# Interface edits in a minibinder against a Frankiaceae TNT domain-containing protein

The starting design is a helical minibinder of 65 residues that sits mainly against loops of its target, a TNT domain-containing protein from Frankiaceae.

Target sequence, possibly one domain of the protein: MLFRRMLMSLAAGGLFFATSATTAADAAELPRIQPFDQCSTADLQNDPRLGPAKLPFFGEVGEELDDYERTGKHSAAQFIGTWWDPSARPSPFLSIAGNWVFPPQNGYYLNDDGTPVRTVTTLRPGQQIDRFGLPRGSFLSPRGTDYDERSLPPSNLDDATDPGGCNYRIYQVAKEFQVFSGPIRPWFDQPGNGQQYQVVCALVPGSAASPLCNPSSGNLQVQYLLDNNYLVEIPVDNRTV

Starting binder sequence: MSSNEYSSQYFDLDFFIEKLEKIGVTEEQLLEFFQFLHKKGNPKAFSEEEMLEKAKEFLEEVKKR

The two are predicted to dock like this:
């Protein structure tokens, strides 16, 4: 859905003054004079689990959020009741007791024998991939994957250092590397089925010795790929029209 | 534990907690420590190194009790 409301679209305040004062400047308060088309600092219902109260309509992030329904077909209370475990280990970023109920098996679908539906894929120079998250995570998507196809909770749209950016980062592959790749199952009341790339220590030579490799999970932080010139961050073009 | 591997979509929490435990922050202190971080600023704006340094500050304050 490309046309979500921009609440500031029509405001004709200026007008129209005689002789000295019937100025065209007063008619300059026209529709679309200033898009405030960013993720807000404030969260919906003042709850950091629900993500930014305002979401963009335009730019690449706006397109990826086009049909996003943050709590699916449920109320915020029902959504939280389903997906939030108040007894889980807390996150440093949400400042409240508990954590999300994350999908098992890294979110992959499972084959009948219980193994994840995934393949090893080579990402090659020039490919562009993105992430709603800090480079401390290990998962990426093909650039432009819709947010609701990623099976992420609404809080992944929050970014303390640049709230208007919606925590969105784009990378270009500069040197080839391998990842696990597969569709992600529906989760957080989202349809899922987007392609996810999982960065793992075993598929990136030399990374197992890095402190950015988690030896228990085998996950490798995206930051390793940035530090070792596999990826270059490229700007997100969220300029107004 | 269940699905902690997938938490690295957001943040590798278990790996970070291992580092906190080496400094001396216990499982029972996690929520209080994270609330301490929020009193100091927005934790997403802190580097991991900064959060670990603030864990040392937190433990010094706990010792004064």
């Amino acid at each position: 859905m490309l046309f979500r409301r921009m609440l500031m679209s029509l405001a004709a305040g200026g007008l129209f003054f005689a002789t000295s004062a019937t100025t065209a400047a007063d008619a300059a308060e026209l529709p679309r004079i200033q898009p405030f088309d960013q993720c807000s600092t404030a969260d919906l219902q003042n709850d950091p689990r629900l993500g930014p109260a305002k979401l963009p309509f335009f730019g690449e992030v706006g397109e990826e959020l086009d049909d996003y329904e943050r709590t699916g077909k449920h109320s915020a209370a029902q959504f939280i009741g389903t997906w939030w475990d108040p007894s889980a280990r807390p996150s440093p970023f949400l400042s409240i007791a508990g954590n999300w109920v994350f999908p098992p098996q890294n979110g992959y679908y499972l084959n009948d024998d219980g193994t994840p539906v995934r393949t090893v894929t080579t990402l090659r120079p020039g490919q562009q991939i993105d992430r709603f998250g800090l480079p401390r995570g290990s998962f990426l998507s093909p650039r432009g994957t819709d947010y609701d196809e990623r099976s992420l909770p609404p809080s992944n749209l929050d970014d303390a250092t640049d709230p208007g950016g919606c925590n969105y980062r784009i990378y270009q592959v500069a040197k080839e590397f391998q990842v696990f790749s597969g569709p992600i199952r529906p989760w957080f009341d989202q349809p899922g089925n987007g392609q996810q790339y999982q960065v793992v220590c075993a598929l990136v030579p030399g990374s197992a010795a890095s402190p950015l490799c988690n030896p228990s999970s085998g996950n490798l932080q995206v930051q390793y790929l940035l530090d070792n010139n596999y990826l270059v961050e490229i700007p997100v073009d969220n300029r107004t029209v | 534990m269940s699905s902690n591997e997938y938490s690295s979509q957001y943040f590798d929490l278990d790996f970070f907690i291992e580092k906190l435990e080496k400094i001396g922050v216990t499982e029972e202190q996690l929520l209080e420590f994270f609330q301490f971080l929020h009193k100091k600023g927005n934790p997403k704006a802190f580097s991991e190194e900064e959060m670990l340094e603030k864990a040392k500050e937190f433990l010094e304050e706990v010792k004064k009790r």

All structures and outcomes here are computed rather than measured, and real binding may differ.

The binder's first two helices gather around the target loop from Arg89 to Ala97. Binder Asp14 and Glu27 form salt bridges with target Arg89, while binder Phe11, Leu30, Leu31, Phe34 and His38 line the largely nonpolar stretch that follows. The binder loop after the second helix reaches target Phe93, Arg136 and Ala160.

Each trial edits the current lead, which is initially the starting design. Throughout, residues numbered up to 65 are the binder's, and higher numbers are the target's.

## Trial 1: aspartate 14 to histidine, leucine 31 to tyrosine, glutamate 48 to lysine

Together these edits are predicted to weaken binding greatly. The variant cannot be placed reliably, so its contacts are unknown. Histidine probably forfeits Asp14's salt bridge to target Arg89, and tyrosine may crowd Leu31's site against Pro90, Ile96 and Ala97. Glu48 is peripheral in the current lead.

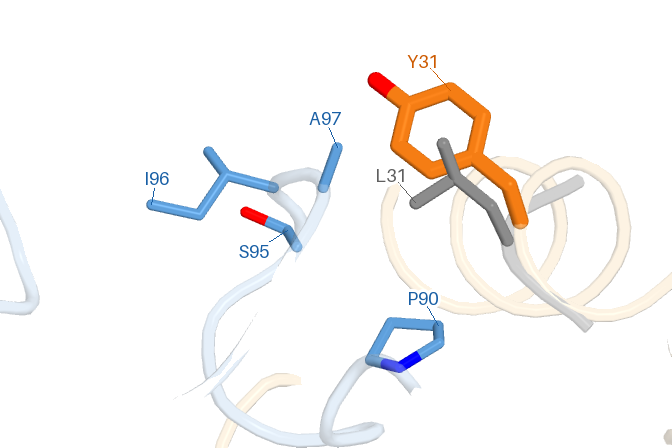
Leucine 31 (gray) to tyrosine (orange), laid onto the earlier pose beside target Pro90, Ile96 and Ala97 (blue). Dashes in these pictures mark polar contacts in a single prediction; the discussion ignores those that don't recur across predictions.

## Trial 2: phenylalanine 11 to isoleucine, phenylalanine 15 to serine, phenylalanine 34 to lysine

Predicted binding is much weaker, and no dependable pose emerges. Three aromatic rings disappear at once: Phe11 from target Pro92, Phe93 and Arg136, Phe15 from Cys213 through Pro215, and Phe34 from Pro90 through Pro92. A charged lysine plausibly suits that last, proline-rich surface poorly.

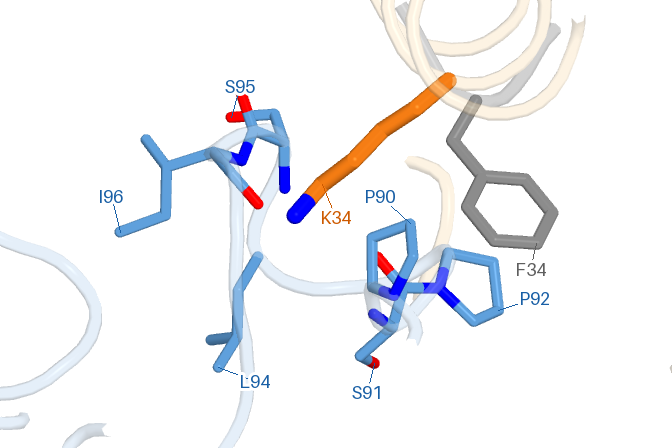
Phenylalanine 34 to lysine, laid onto the earlier pose near target Pro90, Ser91 and Pro92.

## Trial 3: serine 3 to valine, aspartate 12 to alanine, phenylalanine 34 to serine

This combination is predicted to be severely damaging, and the binder's placement is again uncertain. Alanine cannot reproduce Asp12's side-chain hydrogen bond to target Asn214, and serine offers the target prolines far less surface than Phe34. Either loss could matter, as could replacing Ser3 beside target Phe102.

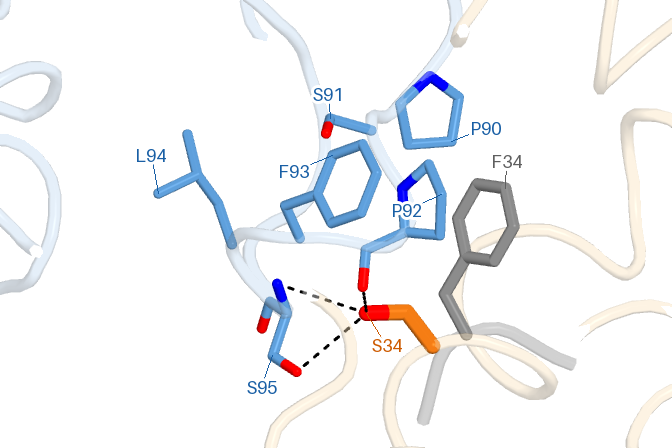
Phenylalanine 34 to serine, with target Pro90 through Ser95.

## Trial 4: glutamine 9 to methionine, phenylalanine 15 to tyrosine, lysine 44 to methionine

Predicted binding is improved, and all three edits enter the current lead. Met44 gives up lysine's hydrogen bond to the backbone of target Asp158 and lies against Phe93, Leu134 and Asp159. Met9 keeps a backbone hydrogen bond to Arg131 but loses the bond to Gln196, while Tyr15 stays against Asn214 and Pro215.

An uncharged, flexible side chain may suit the hydrophobic Phe93 and Leu134 well enough to offset these losses and some lost Tyr6 contacts, although no edit can be credited alone.

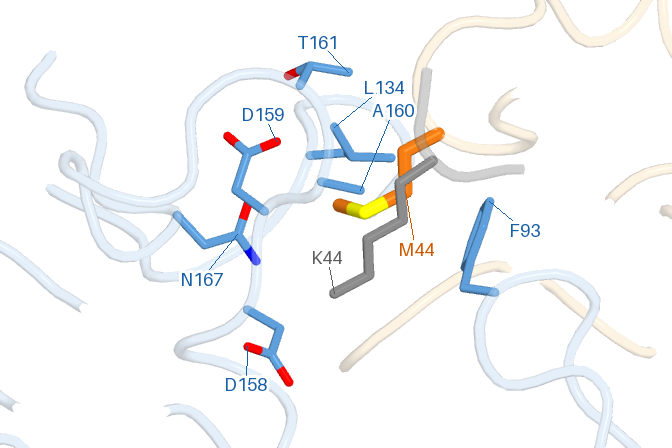
Lysine 44 to methionine, among target Phe93, Leu134, Asp158 and Asp159.

## Trial 5: leucine 13 to tyrosine, glutamate 27 to aspartate, methionine 44 to lysine

Computed binding goes down sharply. Tyr13 leaves target Arg89 for Ser91, Pro92 and Phe102, and the shorter Asp27 keeps its salt bridge but no longer lies along Arg89. Lys44 regains the Asp158 hydrogen bond and loses Leu134. The added polar contacts apparently do not repay the lost packing.

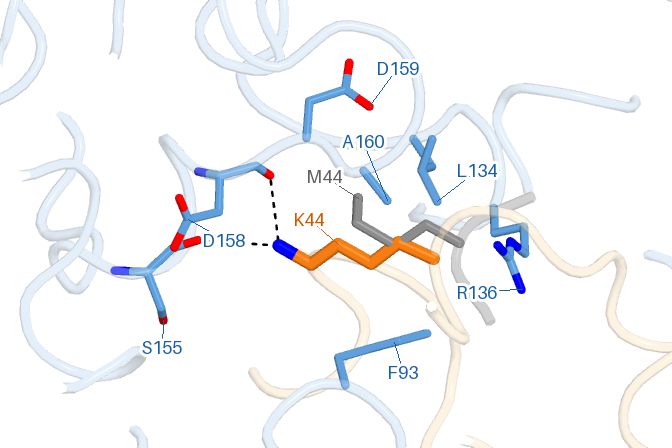
Methionine 44 to lysine, near target Phe93, Leu134, Arg136 and Asp158.

## Trial 6: aspartate 14 to glutamate, lysine 19 to arginine, histidine 38 to arginine

These edits are predicted to weaken binding. Glu14 preserves the salt bridge to target Arg89, and position 19 remains marginal. Arg38 exchanges histidine's hydrogen bond to the Pro92 backbone for bonds to the Phe93 backbone and Ser95. The contacts do not clearly explain the decline, though ordering longer side chains may carry a cost.

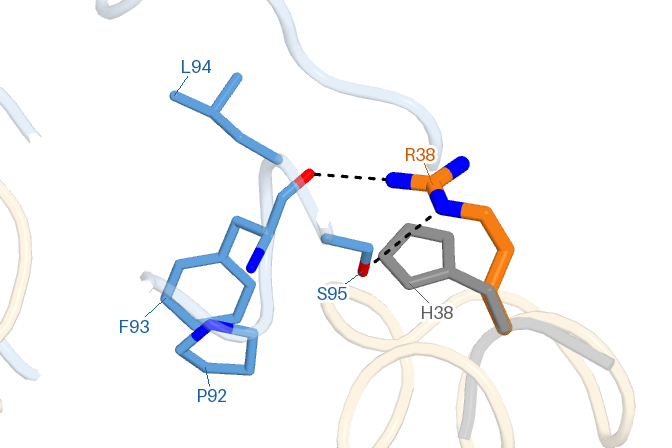
Histidine 38 to arginine, beside target Pro92 through Ser95.

## Trial 7: glutamate 5 to aspartate, leucine 30 to lysine, phenylalanine 34 to methionine

Predicted binding is greatly reduced. Met34 reaches the same target residues as phenylalanine, but Lys30 only grazes Pro90, where leucine rested, and neighbouring Leu31 loses Ile96. Position 5 stays at the fringe. Looser hydrophobic cover from the second helix is a likely cause.

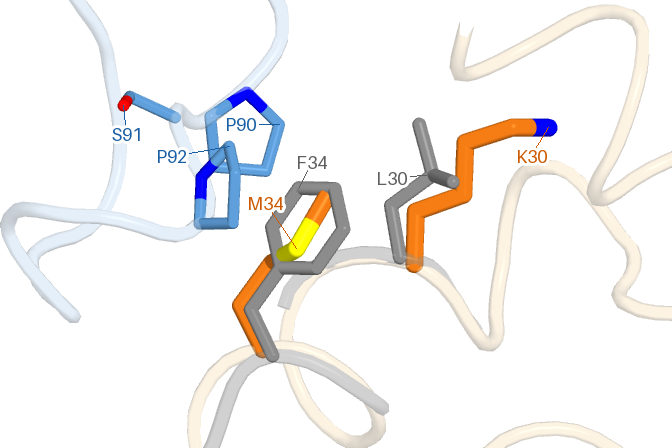
Phenylalanine 34 to methionine and leucine 30 to lysine, with target Pro90 through Pro92.

## Trial 8: phenylalanine 11 to glutamine, asparagine 42 to tyrosine, glutamate 48 to alanine

The set is predicted to be highly damaging. None of the new residues holds a stable contact, whereas Phe11 met target Pro92, Phe93 and Arg136, and Asn42 met Ala160. The binder shifts, breaking the hydrogen bonds from Met9 to Arg131 and His38 to Pro92. The penalty may reflect a rearrangement that supplies nothing in return.

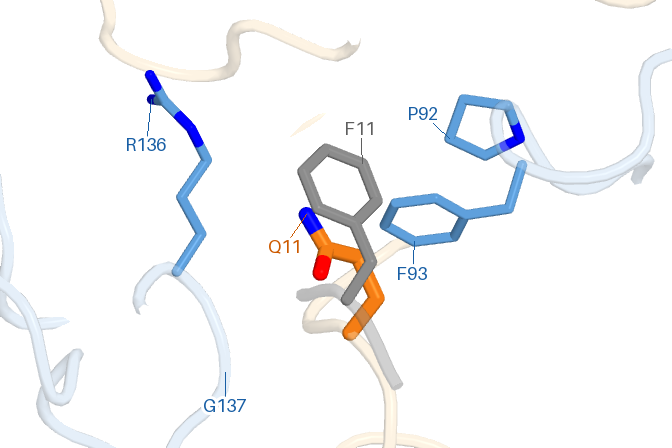
Phenylalanine 11 to glutamine, near target Pro92, Phe93 and Arg136.

## Trial 9: tyrosine 6 to phenylalanine, methionine 9 to isoleucine, asparagine 42 to aspartate

Predicted binding is essentially unchanged, so the current lead stays. Phe6 moves from target Phe102 to Asn106, Ile9 trades Arg131 and Leu152 for Pro103 and Phe139, and Asp42 remains against Ala160. These positions seem to accept similarly sized replacements, unless opposing effects cancel.

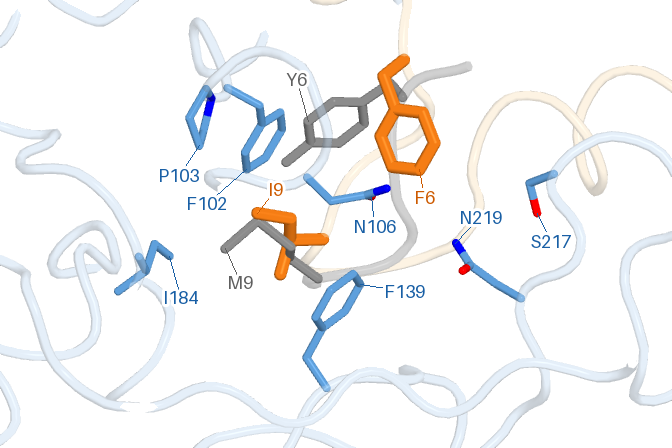
Methionine 9 to isoleucine and tyrosine 6 to phenylalanine, with target Phe102, Pro103, Asn106 and Phe139.

## Trial 10: glutamate 27 to alanine, leucine 37 to glutamine, serine 47 to threonine

Computed binding goes down steeply. Ala27 loses both the salt bridge and the packing with target Arg89. Positions 37 and 47 had little contact to lose, but the binder loop also slips, with Pro43 leaving Phe93 and Met44 leaving Leu134. The missing charge pair and the disturbed loop may both contribute.

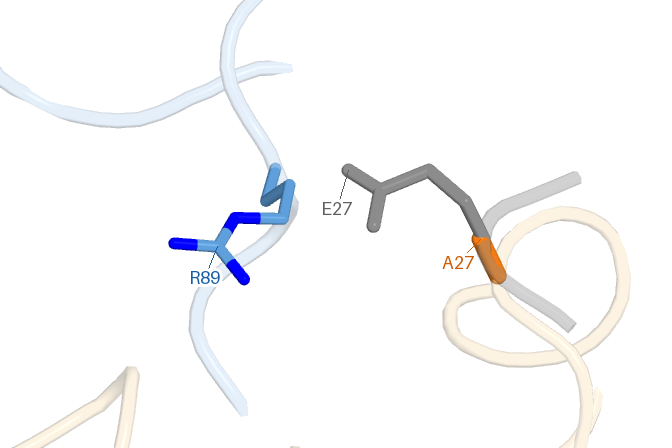
Glutamate 27 to alanine, with target Arg89.

## Trial 11: serine 3 to lysine, phenylalanine 11 to serine, phenylalanine 46 to tyrosine

These edits are predicted to strengthen binding, and the variant becomes the current lead. The pose shifts: where Phe11 lay against target Pro92, Phe93 and Arg136, Ser11 touches Ser217 and makes a backbone hydrogen bond to Asn214. Met9 loses its Arg131 bond, but Tyr6 now rests on Pro104 and pairs its backbone with those of Gln105 and Asn106.

Lys3 has no lasting contact, and Tyr46 retains the backbone bond to Arg136. The small serine may therefore be what permits the new seating, although its effect is not isolated.

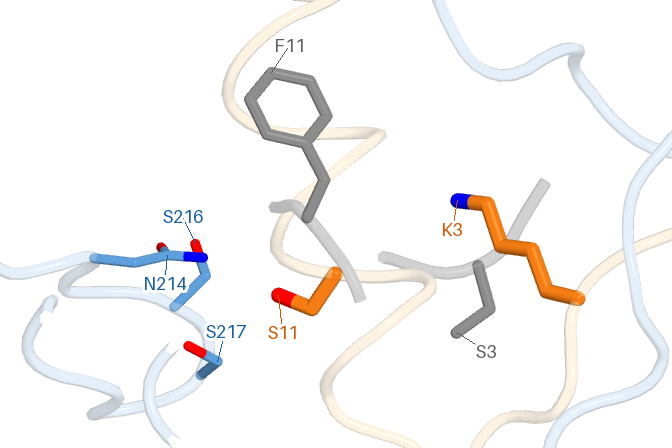
Phenylalanine 11 to serine and serine 3 to lysine, with the old binder laid onto the new pose and target Asn214, Ser216 and Ser217 drawn.

## Trial 12: asparagine 4 to leucine, phenylalanine 34 to valine, alanine 45 to asparagine

Predicted binding is far weaker. Val34 reaches only target Pro92, where the ring spanned Pro90 through Pro92. Leu31 also loses Pro90 and Ser95, and Glu21 loses a salt bridge to Arg89. Leu4 hardly engages, and Asn45's contacts with Ala160 and Thr161 seem insufficient to make up for the less covered target loop.

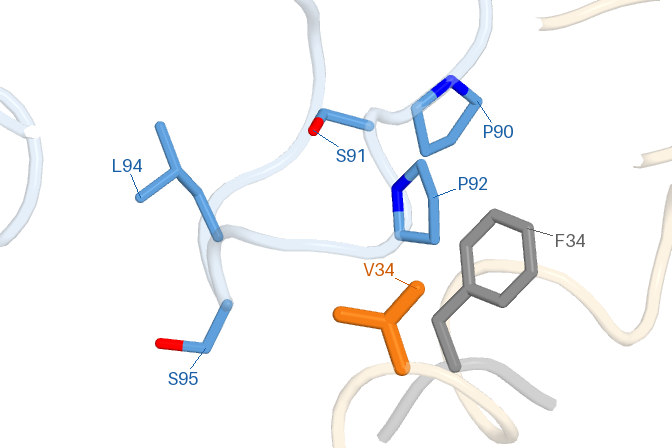
Phenylalanine 34 to valine, beside target Pro90, Ser91 and Pro92.

## Trial 13: serine 11 to phenylalanine, leucine 13 to asparagine, methionine 51 to leucine

Predicted binding is reduced. Phe11 recovers its earlier contacts, but the binder shifts and Tyr6 loses its backbone pairing with target Gln105 and Asn106. Asn13 trades contact with Arg89 for a hydrogen bond to the Pro90 backbone, and Leu51 makes no consistent contact. This supports the inference that position 11 influences the whole pose.

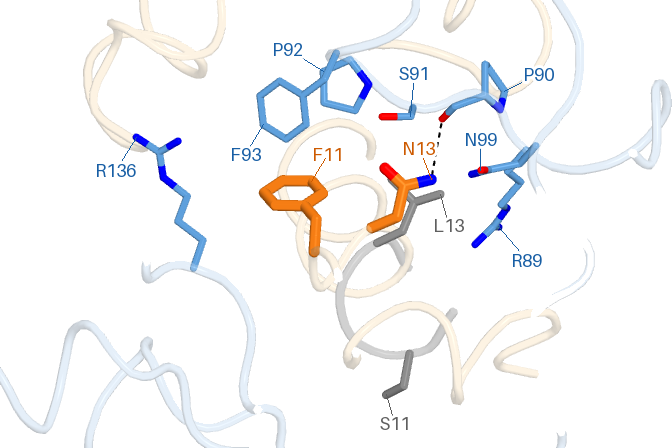
Serine 11 to phenylalanine and leucine 13 to asparagine, with the old binder laid onto the new pose near target Arg89, Pro90, Phe93 and Arg136.

## Trial 14: leucine 31 to proline, asparagine 42 to leucine, alanine 45 to serine

The combination is predicted to be very damaging. Pro31 abandons leucine's contacts with target Pro90 and Ser95 through Ala97, and Leu42 loses Ala160, while Ser45 settles against Thr161. Proline lacks a backbone amide hydrogen and may distort the second helix, which would fit Gln35 also leaving Ser95.

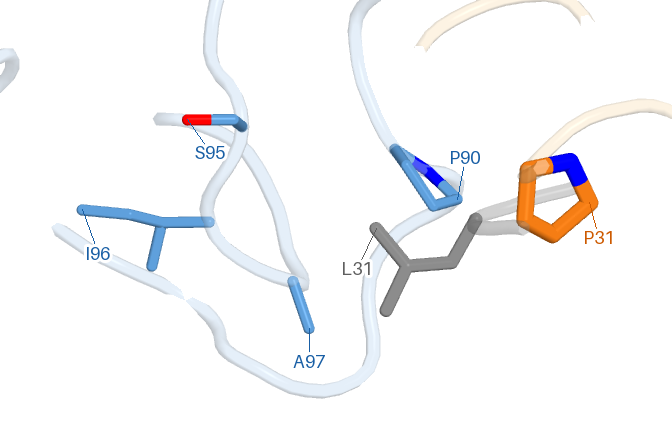
Leucine 31 to proline, with target Pro90, Ser95, Ile96 and Ala97.

## Trial 15: leucine 13 to valine, glutamate 27 to lysine, histidine 38 to serine

Computed binding goes down by a large margin. Lys27 puts a positive charge beside target Arg89, probably turning attraction into repulsion, and both position 13 and Glu21 lose their hold on that arginine. Ser38 appears too short to keep histidine's hydrogen bond to the Pro92 backbone.

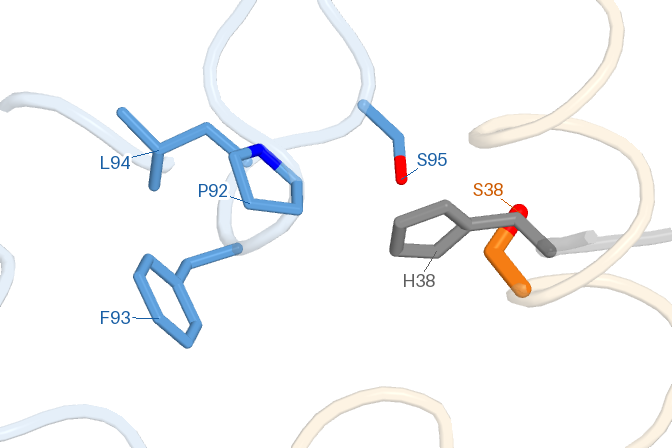
Histidine 38 to serine, near target Pro92 through Ser95.

## Trial 16: methionine 9 to glutamine, histidine 38 to asparagine, methionine 44 to leucine

These edits are predicted to weaken binding substantially. Gln9 keeps target Phe102 but loses Phe139, Asn38 bonds to Ser95 instead of the Pro92 backbone, and Leu44 loses Asp159. Tyr6 and Tyr10 also lose hydrogen bonds to the target backbone, suggesting that several modest losses add up.

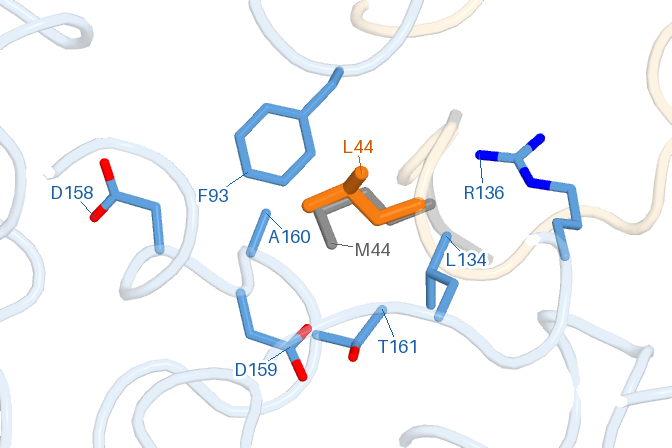
Methionine 44 to leucine, among target Phe93, Leu134 and Asp159.

## Trial 17: serine 11 to phenylalanine, methionine 44 to leucine, alanine 45 to serine

Predicted binding is much weaker. Phe11 leaves serine's partners, target Asn214 and Ser217, and meets only Arg136. The binder shifts, again losing backbone hydrogen bonds to Gln105 and Asn106. Leu44 keeps all of methionine's partners and adds Ala160, and position 45 loses only a glancing contact, so the changed pose is the likelier explanation.

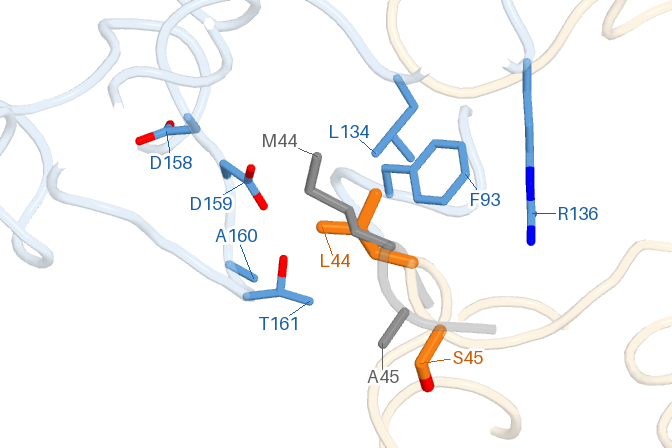
Methionine 44 to leucine and alanine 45 to serine, with target Phe93, Leu134 and Asp158 through Thr161.

## The final design

The best design overall comes from trial 11: MSKNEYSSMYSDLDYFIEKLEKIGVTEEQLLEFFQFLHKKGNPMAYSEEEMLEKAKEFLEEVKKR

Its predicted binding is stronger than that of the starting design, and its interface is modelled with confidence. It carries Met9, Tyr15 and Met44 from trial 4, and Lys3, Ser11 and Tyr46 from trial 11.

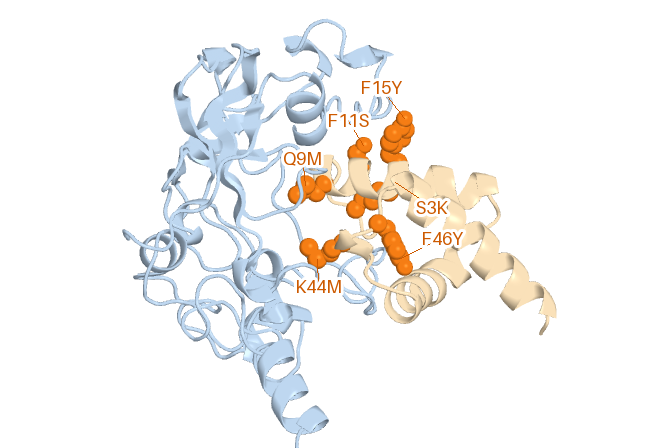
The final complex, with the target pale blue, the binder pale orange and side chains that differ from the start as orange spheres.

## What this target wants from a binder

Because the edits come in groups, preferences at single positions are inferences. The predictions favor broad hydrophobic cover of target Pro90 through Ala97, supplied by binder Leu31 and the ring of Phe34, with His38 hydrogen bonding to the Pro92 backbone. Around target Arg89 they favor acidic side chains at binder positions 14, 21 and 27, alongside the nonpolar Leu13 and Ile17.

Methionine fits at binder position 44, against target Phe93 and Leu134, and a nonpolar side chain fits at position 9, near Phe102 and Phe139. A small serine at position 11 accompanies the favored pose, in which Tyr6 pairs with the backbone of target Gln105 and Asn106, and Asp12 hydrogen bonds to Asn214, Ser217 and Asn219.

The predictions disfavor smaller or nonaromatic residues at position 34, proline or tyrosine at 31, replacement of His38, and removing or reversing the charge at 27. Once the binder adopts its final pose, they also disfavor restoring phenylalanine at 11, whose local contacts appear to come at the expense of backbone hydrogen bonds elsewhere.